# Shaping a nanobody against ClpB

The target is the Clp protease ClpB from Gammaproteobacteria, possibly a single domain of it: MAGPVVDLDVSDLEPPEPLLRTLAALKQLPEGHYLRMIHRMKPHLLYEHLPDLGFLADTREGRDGRCEVYLWREGDAAAAQAASQASAGLPPWRE

The starting binder is a 113-residue nanobody: QVQLVESGGGLVQPGRSLRLSCAASGYTFRGSIVAWYRQAPGKQRELVASIIVKDSTIYADSVKGRFTISRDNGKNTVYLQMNSLKPEDTAVYYCNVVEKNYWGQGTQVTVSS

This is the structural model for those sequences.
């Protein structure tokens, strides 16, 4: 069964394309869903845009060493809970 | 039916300027992420410039300082002002609504002595 996750792997894209694709995916993110974005590194420029868009993020180290960013709309409790459950087994991303 | 129509392309000498226009029908650009891409023969399509949230802009390094993207919501049109054109800017330029993956048919820009 499909869960409340939207997956986006931008790890093979060159800047500034990861930012563009992530912002586009966020604009289309359904209520009750979170975005799991996979990247080679922490997407520092993305975080500058999140407040204006009304999104929250939880940045984790994936099991393969890649960065996993969990993103959901502020105030979307179902999405926040689903994202938290999905990320719970992963350590916070190392700075 | 959504249509994006690019115009303003042409043949110009190096150092000159062109302004490309992308007009939309059946879709409203306000609040959308709109991008210009280009593709030269034998190369992959590449991002040139985009208007994103709150009309913030991003640019490929190769055009930064020379190209300017802008939006006129009253005319439902996005522009690409291209200054100081170089032969490597030769390509077909495409307008794209990123979050909907709508594409225009493209307009040719050729920069040649």
């Amino acid at each position: 069964m499909a869960g409340p996750v939207v997956d986006l792997d931008v790890s093979d894209l060159e800047p500034p394309e990861p930012l563009l694709r992530t912002l586009a995916a966020l604009k289309q993110l359904p209520e009750g869903h979170y975005l799991r974005m996979i990247h080679r590194m922490k997407p520092h420029l993305l975080y500058e845009h999140l407040p204006d868009l009304g999104f929250l993020a939880d940045t984790r180290e994936g099991r393969d060493g890649r960065c996993e960013v969990y993103l959901w709309r502020e105030g979307d409790a179902a999405a926040a809970q689903a994202a938290s459950q999905a990320s719970a087994g992963l350590p916070p991303w190392r700075e | 039916q959504v249509q994006l129509v690019e115009s303003g392309g042409g043949l110009v000498q190096p150092g000159r300027s062109l302004r490309l226009s992308c007009a939309a029908s059946g879709y409203t650009f306000r609040g959308s992420i709109v991008a210009w891409y280009r593709q030269a023969p034998g190369k992959q399509r590449e991002l040139v410039a985009s208007i994103i949230v709150k009309d913030s802009t991003i640019y490929a390094d190769s055009v930064k300082g020379r190209f300017t993207i802008s939006r006129d919501n009253g005319k439902n049109t996005v522009y690409l002002q291209m200054n100081s054109l170089k032969p490597e800017d030769t390509a077909v330029y495409y307008c794209n609504v990123v979050e909907k993956n709508y594409w225009g048919q493209g307009t040719q820009v050729t920069v040649s002595s």

The site is mostly helical. Target Pro16, Leu19, Leu20, Leu23, Ala24 and Leu53 offer nonpolar surface, while target Glu17, Arg21, Lys27, Gln28, His49 and Asp52 supply polar and charged groups.

All structures and binding outcomes here are predictions, untested by experiment. Numbering is sequential along each chain, without an antibody scheme, and residues belong to the binder unless marked as the target's. Each candidate is built on and compared with the parent sequence, the best design so far. Replacements carry forward only where stated.

## CDR2 and CDR1 at the nonpolar patch

Ile58 in CDR2 rests against target Pro16. Is p.Ile58Leu likely to strengthen binding?

Result: Yes, predicted binding improves, and Leu58 joins the parent sequence. It keeps target Pro16 and also reaches target Leu19 and Leu20, perhaps because leucine branches farther from the backbone.

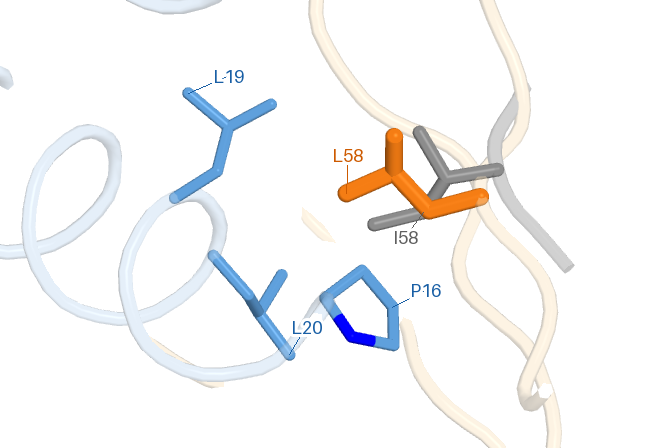
The p.Ile58Leu replacement, with the old side chain gray, the new one orange, and target Pro16, Leu19 and Leu20 blue. In every panel, a dashed line is a polar contact in that particular model; the text goes by what most predictions agree on, which may be fewer bonds.

Ile33 in CDR1 touches target Leu20, Leu23, Ala24 and Lys27. How does binding shift, if at all, with p.Ile33Leu?

Result: It is predicted to shift upward, and Leu33 is kept. Its partners are unchanged, so the contacts do not explain the gain.

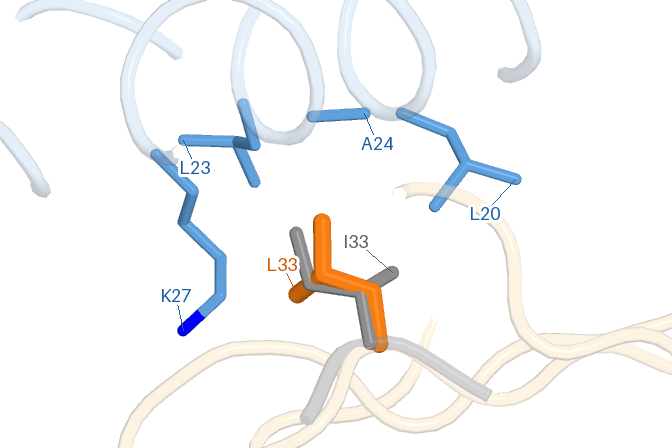
The p.Ile33Leu replacement beside target Leu20, Leu23, Ala24 and Lys27.

## CDR3 and positions in the other loops

Ser50 in CDR2 meets target Leu20, and Glu99 in CDR3 lies against target Ala24, Lys27 and Gln28. Suppose p.Ser50Leu and p.Glu99Phe were present. Would this be a poorer binder?

Result: Yes, a far poorer one is predicted, with no reliable placement on the target. Either larger side chain might crowd the interface.

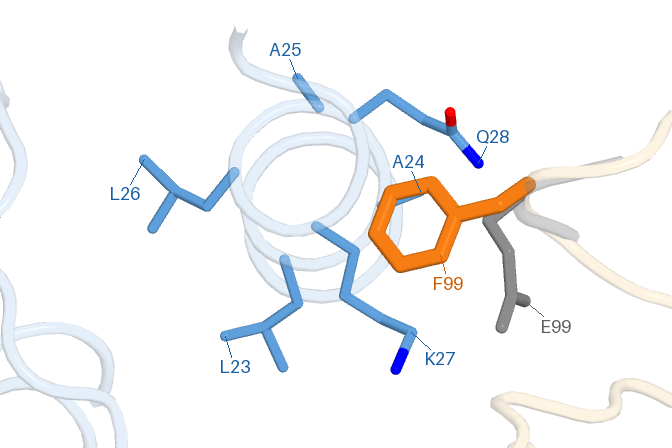
The p.Glu99Phe replacement overlaid on the parent's pose, with target Leu23 through Gln28.

Next to Glu99, Lys100 only grazes target Gln28. Are p.Glu99Pro and p.Lys100Leu likely to strengthen binding?

Result: No, modelled binding weakens greatly, and the complex is uncertain. Proline may distort CDR3 while removing glutamate's contacts, though Leu100 could share the blame.

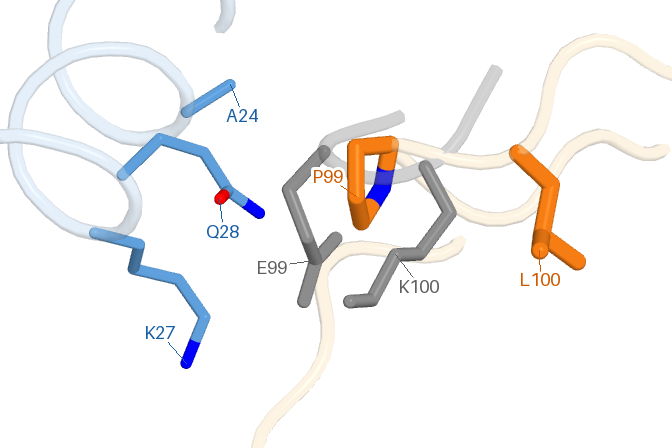
The p.Glu99Pro and p.Lys100Leu replacements overlaid on the parent's pose, with target Ala24, Lys27 and Gln28.

Tyr59 in CDR2 just brushes target Pro16. Does binding shift with p.Tyr59Arg?

Result: Predicted binding stays about the same, and Tyr59 remains. Arginine also only brushes target Pro16, suggesting a peripheral position. Framework Tyr37 gains packing against target Glu17, without evident benefit.

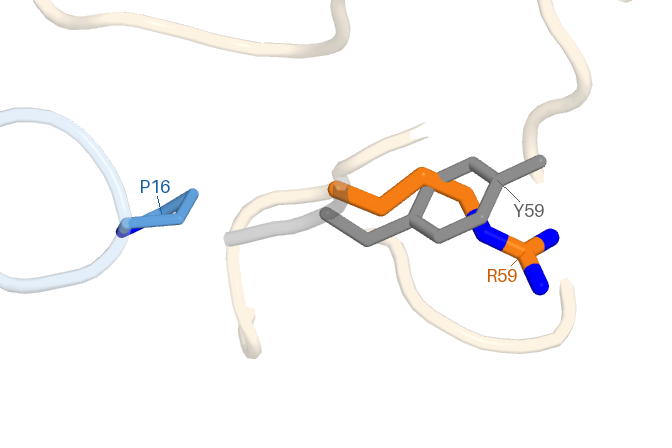
The p.Tyr59Arg replacement near target Pro16.

In CDR1, the Gly31 backbone hydrogen-bonds to target Lys27, and Ala35 lightly touches target Leu20. Would p.Gly31Phe with p.Ala35Gln make a poorer binder?

Result: Yes, a much poorer one in the prediction, which finds no dependable pose. The loop may need glycine's flexibility, or glutamine may not fit at position 35.

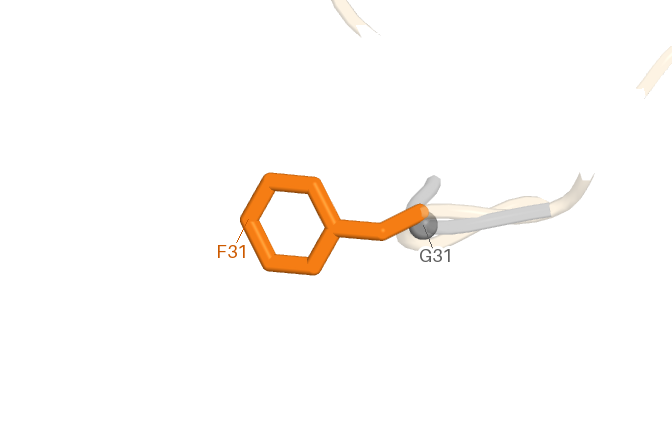
The p.Gly31Phe replacement overlaid on the parent's pose, with no target residue close enough to draw.

## Packing along target Pro16 to Gln28

In the current parent sequence, Leu58 contacts target Pro16 and Leu19. Is p.Leu58Met likely to strengthen binding?

Result: No, it is predicted to weaken it. Methionine touches both partners and target Leu20 as well, so lost contacts are not the explanation. Its flexible chain may be more costly to hold still.

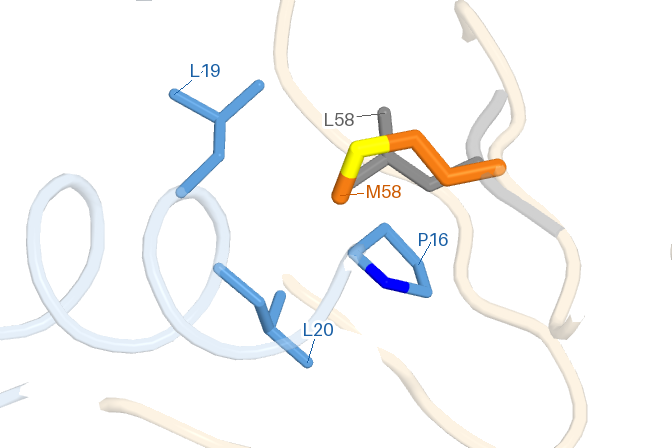
The p.Leu58Met replacement beside target Pro16, Leu19 and Leu20.

Glu99 still lies against target Ala24, Lys27 and Gln28. How does binding respond to p.Glu99Met alone?

Result: Computed binding falls sharply, leaving no trustworthy pose. Methionine is similar in length but uncharged, which suggests that glutamate's negative charge near target Lys27 matters.

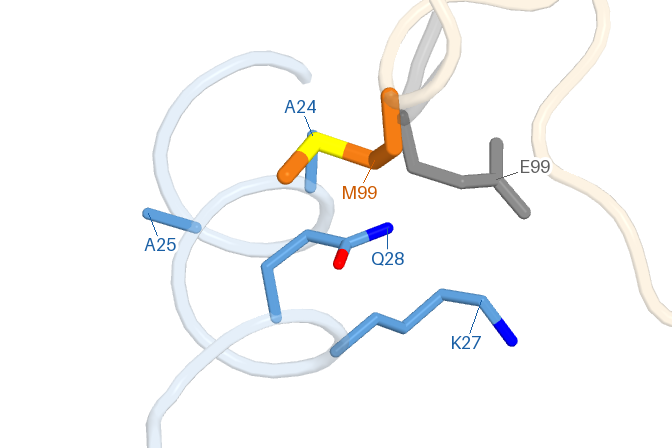
The p.Glu99Met replacement overlaid on the parent's pose, with target Ala24, Ala25, Lys27 and Gln28.

Ile52 in CDR2 presses against target Leu23. Suppose p.Ile52Val were present. Would binding suffer?

Result: Yes, it is expected to. Valine still meets target Leu23, and Tyr37 gains packing against target Glu17, but a side chain one carbon smaller probably fills the space less well.

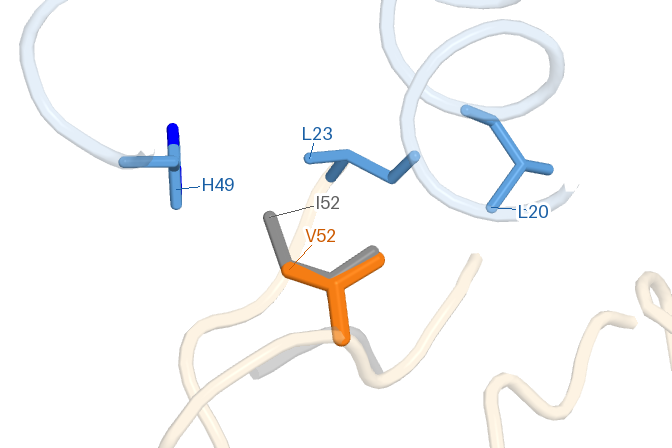
The p.Ile52Val replacement beside target Leu20, Leu23 and His49.

Leu58 sits against target Pro16 and Leu19. Is p.Leu58Gly likely to improve binding?

Result: No, predicted binding is far weaker, and the nanobody cannot be placed with confidence. Removing the side chain presumably uncovers the nonpolar patch and loosens the backbone.

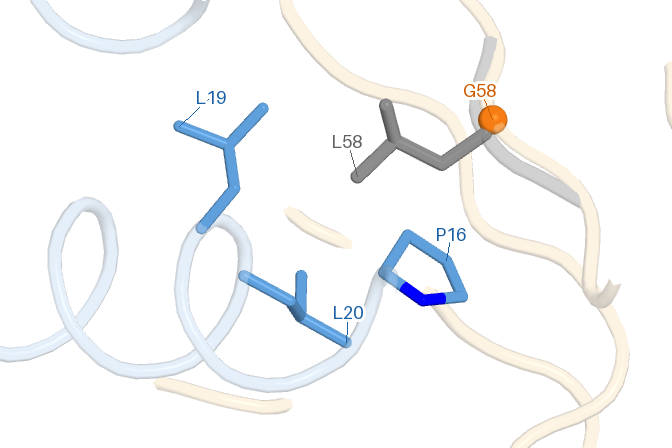
The p.Leu58Gly replacement overlaid on the parent's pose, with target Pro16, Leu19 and Leu20.

## CDR2 from target Pro16 to His49 and Asp52

Phe29 in CDR1 has no consistent target contact, and Ser56 in CDR2 scarcely reaches target His49. How does binding shift, if at all, with p.Phe29Leu and p.Ser56Arg?

Result: It shifts upward in the prediction, and both enter the parent sequence. Arg56 lies against target His49, hydrogen-bonds to it and forms a salt bridge with target Asp52. Leu29 makes no steady contact, so the long, positive arginine is the likelier contributor, although this pair does not isolate it.

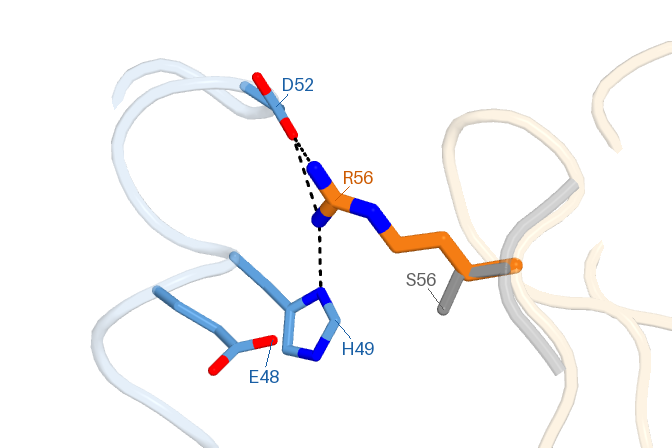
The p.Ser56Arg replacement beside target Glu48, His49 and Asp52.

Leu58 covers target Pro16 and Leu19, while Tyr59 skims that proline. Would p.Leu58Pro with p.Tyr59Arg give a poorer binder?

Result: Yes, a far poorer one is predicted, with no convincing pose. Since p.Tyr59Arg alone is about neutral in an earlier parent sequence, suspicion falls on proline, which shortens the side chain and restricts the backbone.

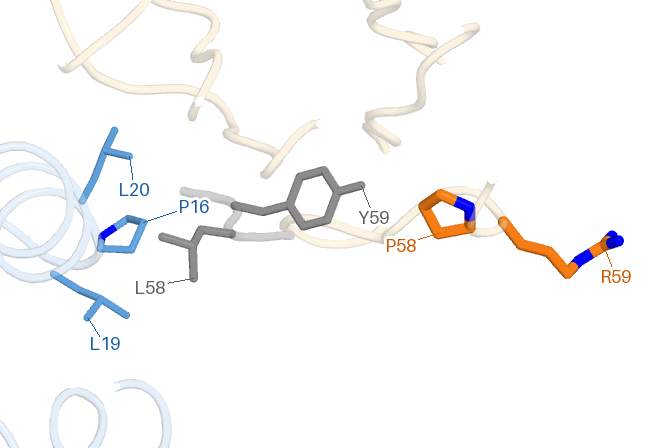
The p.Leu58Pro and p.Tyr59Arg replacements overlaid on the parent's pose, with target Pro16, Leu19 and Leu20.

Arg56 engages target His49 and Asp52. Is p.Arg56His likely to strengthen binding?

Result: No, modelled binding weakens. Histidine still touches target His49 but loses the hydrogen bond and salt bridge, and Tyr37 loses packing against target Glu17. This supports a role for arginine's reach and charge.

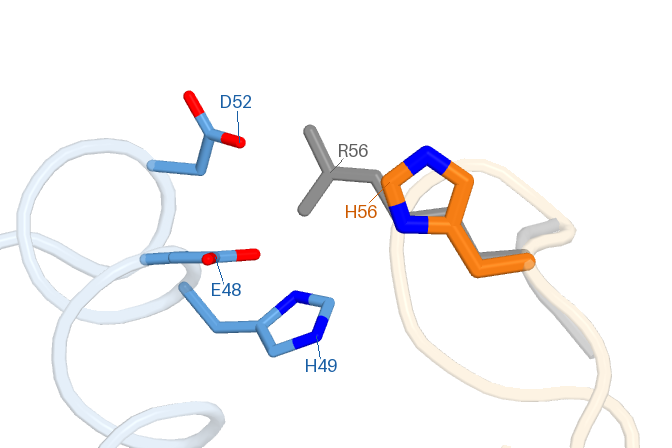
The p.Arg56His replacement beside target Glu48, His49 and Asp52.

Ile52 contacts target Leu23, and nearby Lys54 forms a salt bridge with target Asp52. Which way, if any, does binding move with p.Ile52Leu and p.Lys54Gln?

Result: It is predicted to move steeply downward. Leu52 keeps target Leu23, but neutral Gln54 hardly reaches target Asp52. Leu33 also loses target Lys27, and Val53 loses target His49. The missing charge, the altered shape at position 52, or both could be responsible.

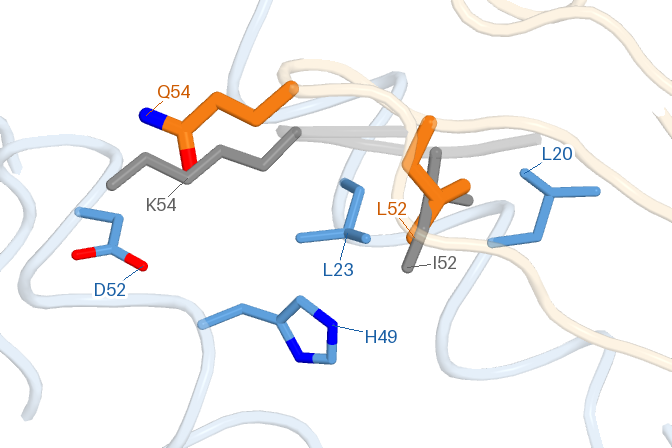
The p.Ile52Leu and p.Lys54Gln replacements beside target Leu20, Leu23, His49 and Asp52.

## The loops around target Leu20, Leu23 and Ala24

Ser50 touches target Leu20, and Glu99 now adds a salt bridge with target Lys27 to its packing. Suppose p.Ser50Asn and p.Glu99Ala were present. Would binding be poorer?

Result: Yes, far poorer by prediction, and no reliable complex emerges. Alanine cannot form that salt bridge, and asparagine may be too large or polar beside target Leu20.

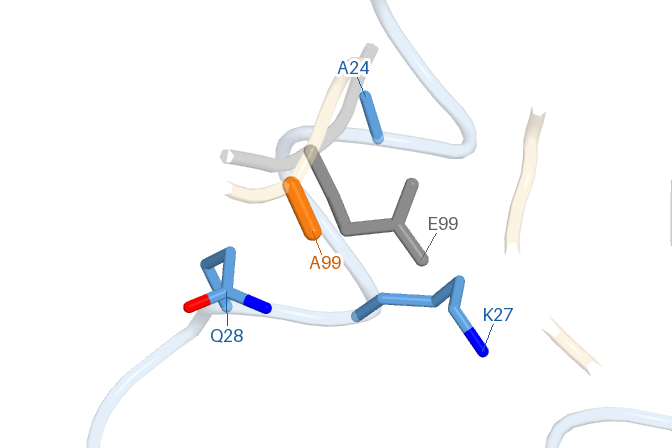
The p.Glu99Ala replacement overlaid on the parent's pose, with target Ala24, Lys27 and Gln28.

Also in CDR2, Val53 contacts target His49 and Leu53, while Ser50 meets target Leu20. Are p.Ser50Ala and p.Val53Ile likely to strengthen binding?

Result: Yes, computed binding improves, and both are kept. Ala50 retains target Leu20, while Ile53 keeps target Leu53 and trades target His49 for target Leu23. Both plausibly suit these leucines by being more hydrophobic, but neither can be credited alone.

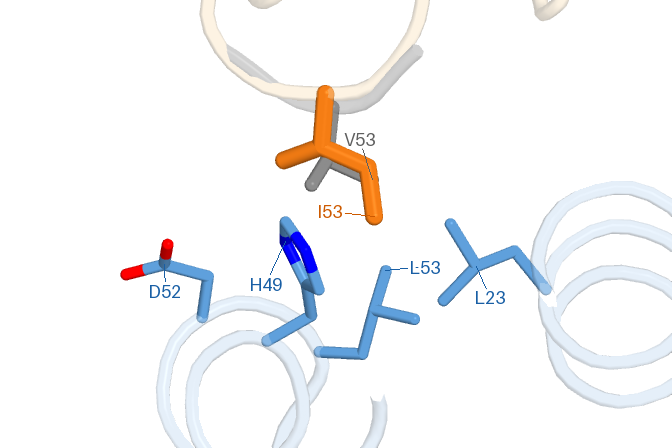
The p.Val53Ile replacement beside target Leu23, His49, Asp52 and Leu53.

Leu33 rests on target Leu23, Ala24 and Lys27, and Glu99 pairs with that lysine. How does binding shift, if at all, with p.Leu33Met and p.Glu99Gly?

Result: Predicted binding drops greatly. Met33 loses target Lys27, and Gly99 offers only a backbone hydrogen bond to target Gln28. Tyr37 also loses its hydrogen bond to target Glu17, and Val98 its contact with target Ala24, suggesting a broadly loosened interface.

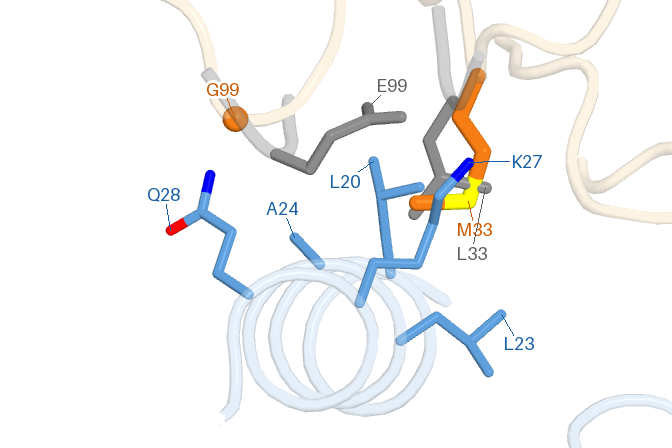
The p.Leu33Met and p.Glu99Gly replacements beside target Leu20, Leu23, Ala24, Lys27 and Gln28.

Ile52 remains against target Leu23. Would p.Ile52Thr make a poorer binder?

Result: Yes, a much poorer one is expected, and its pose is uncertain. Threonine is about valine's size but carries a hydroxyl, so it probably adds a polarity mismatch to the loss of bulk.

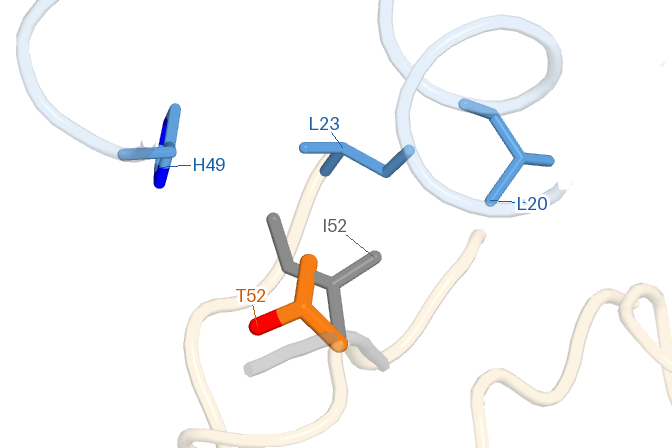
The p.Ile52Thr replacement overlaid on the parent's pose, with target Leu20, Leu23 and His49.

Ile53 touches target Leu23 and Leu53, and Val98 in CDR3 touches target Leu20 and Ala24. Are p.Ile53Phe and p.Val98Ile likely to strengthen binding?

Result: No, they are predicted to weaken it severely. Both positions keep their partners, and only the Leu33 contact with target Lys27 disappears, which hardly explains so large a drop. Extra bulk may push the surfaces out of register.

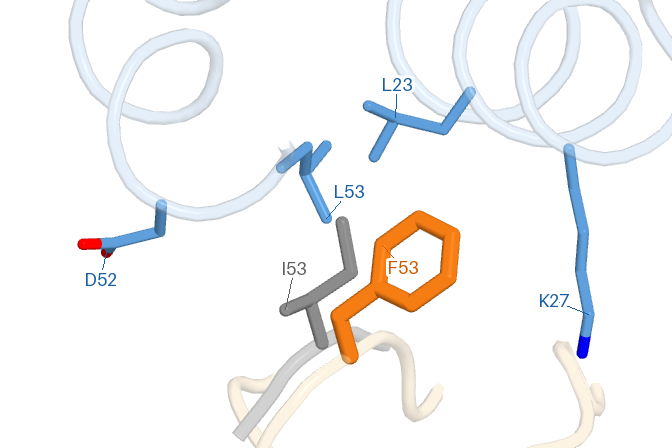
The p.Ile53Phe replacement beside target Leu23, Lys27, Asp52 and Leu53.

## The whole interface

The best design carries p.Phe29Leu, p.Ile33Leu, p.Ser50Ala, p.Val53Ile, p.Ser56Arg and p.Ile58Leu. It is predicted to bind far better than the starting nanobody, with a confidently modelled interface.

Its sequence is: QVQLVESGGGLVQPGRSLRLSCAASGYTLRGSLVAWYRQAPGKQRELVAAIIIKDRTLYADSVKGRFTISRDNGKNTVYLQMNSLKPEDTAVYYCNVVEKNYWGQGTQVTVSS

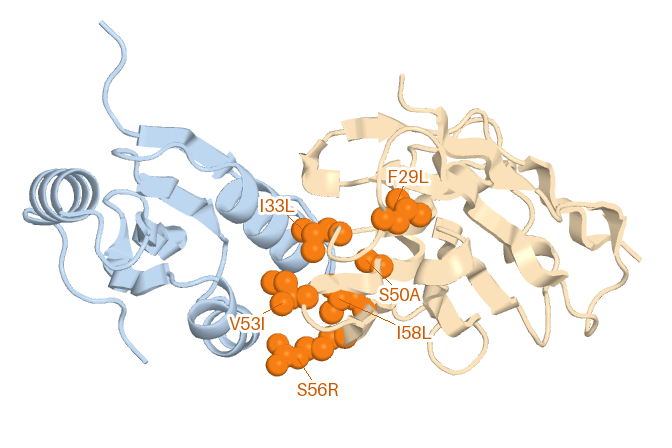
The final complex, with the target pale blue, the binder pale orange, and side chains that differ from the start as orange spheres.

The predictions favor closely fitted aliphatic side chains over the target's nonpolar patch. Leu58 covers target Pro16 and Leu19; Leu33, Ile52 and Ile53 gather around target Leu23; and Leu47, Ala50 and Val98 meet target Leu20. Shape appears to matter, since leucine outperforms isoleucine at positions 33 and 58.

Around this patch, they favor complementary charges: Lys54 and Arg56 for target Asp52, and Glu99 for target Lys27. Hydrogen bonds link Arg56 to target His49, Tyr37 to target Glu17, and the Gly31 backbone to target Lys27.

The predictions argue against replacing Glu99, making position 52 smaller or polar, putting histidine at 56, or putting methionine, glycine or probably proline at 58. Extra bulk at 31, 35, 50 or 98, an aromatic ring at 53 and loss of charge at 54 also look unfavorable, though that evidence comes only from paired replacements.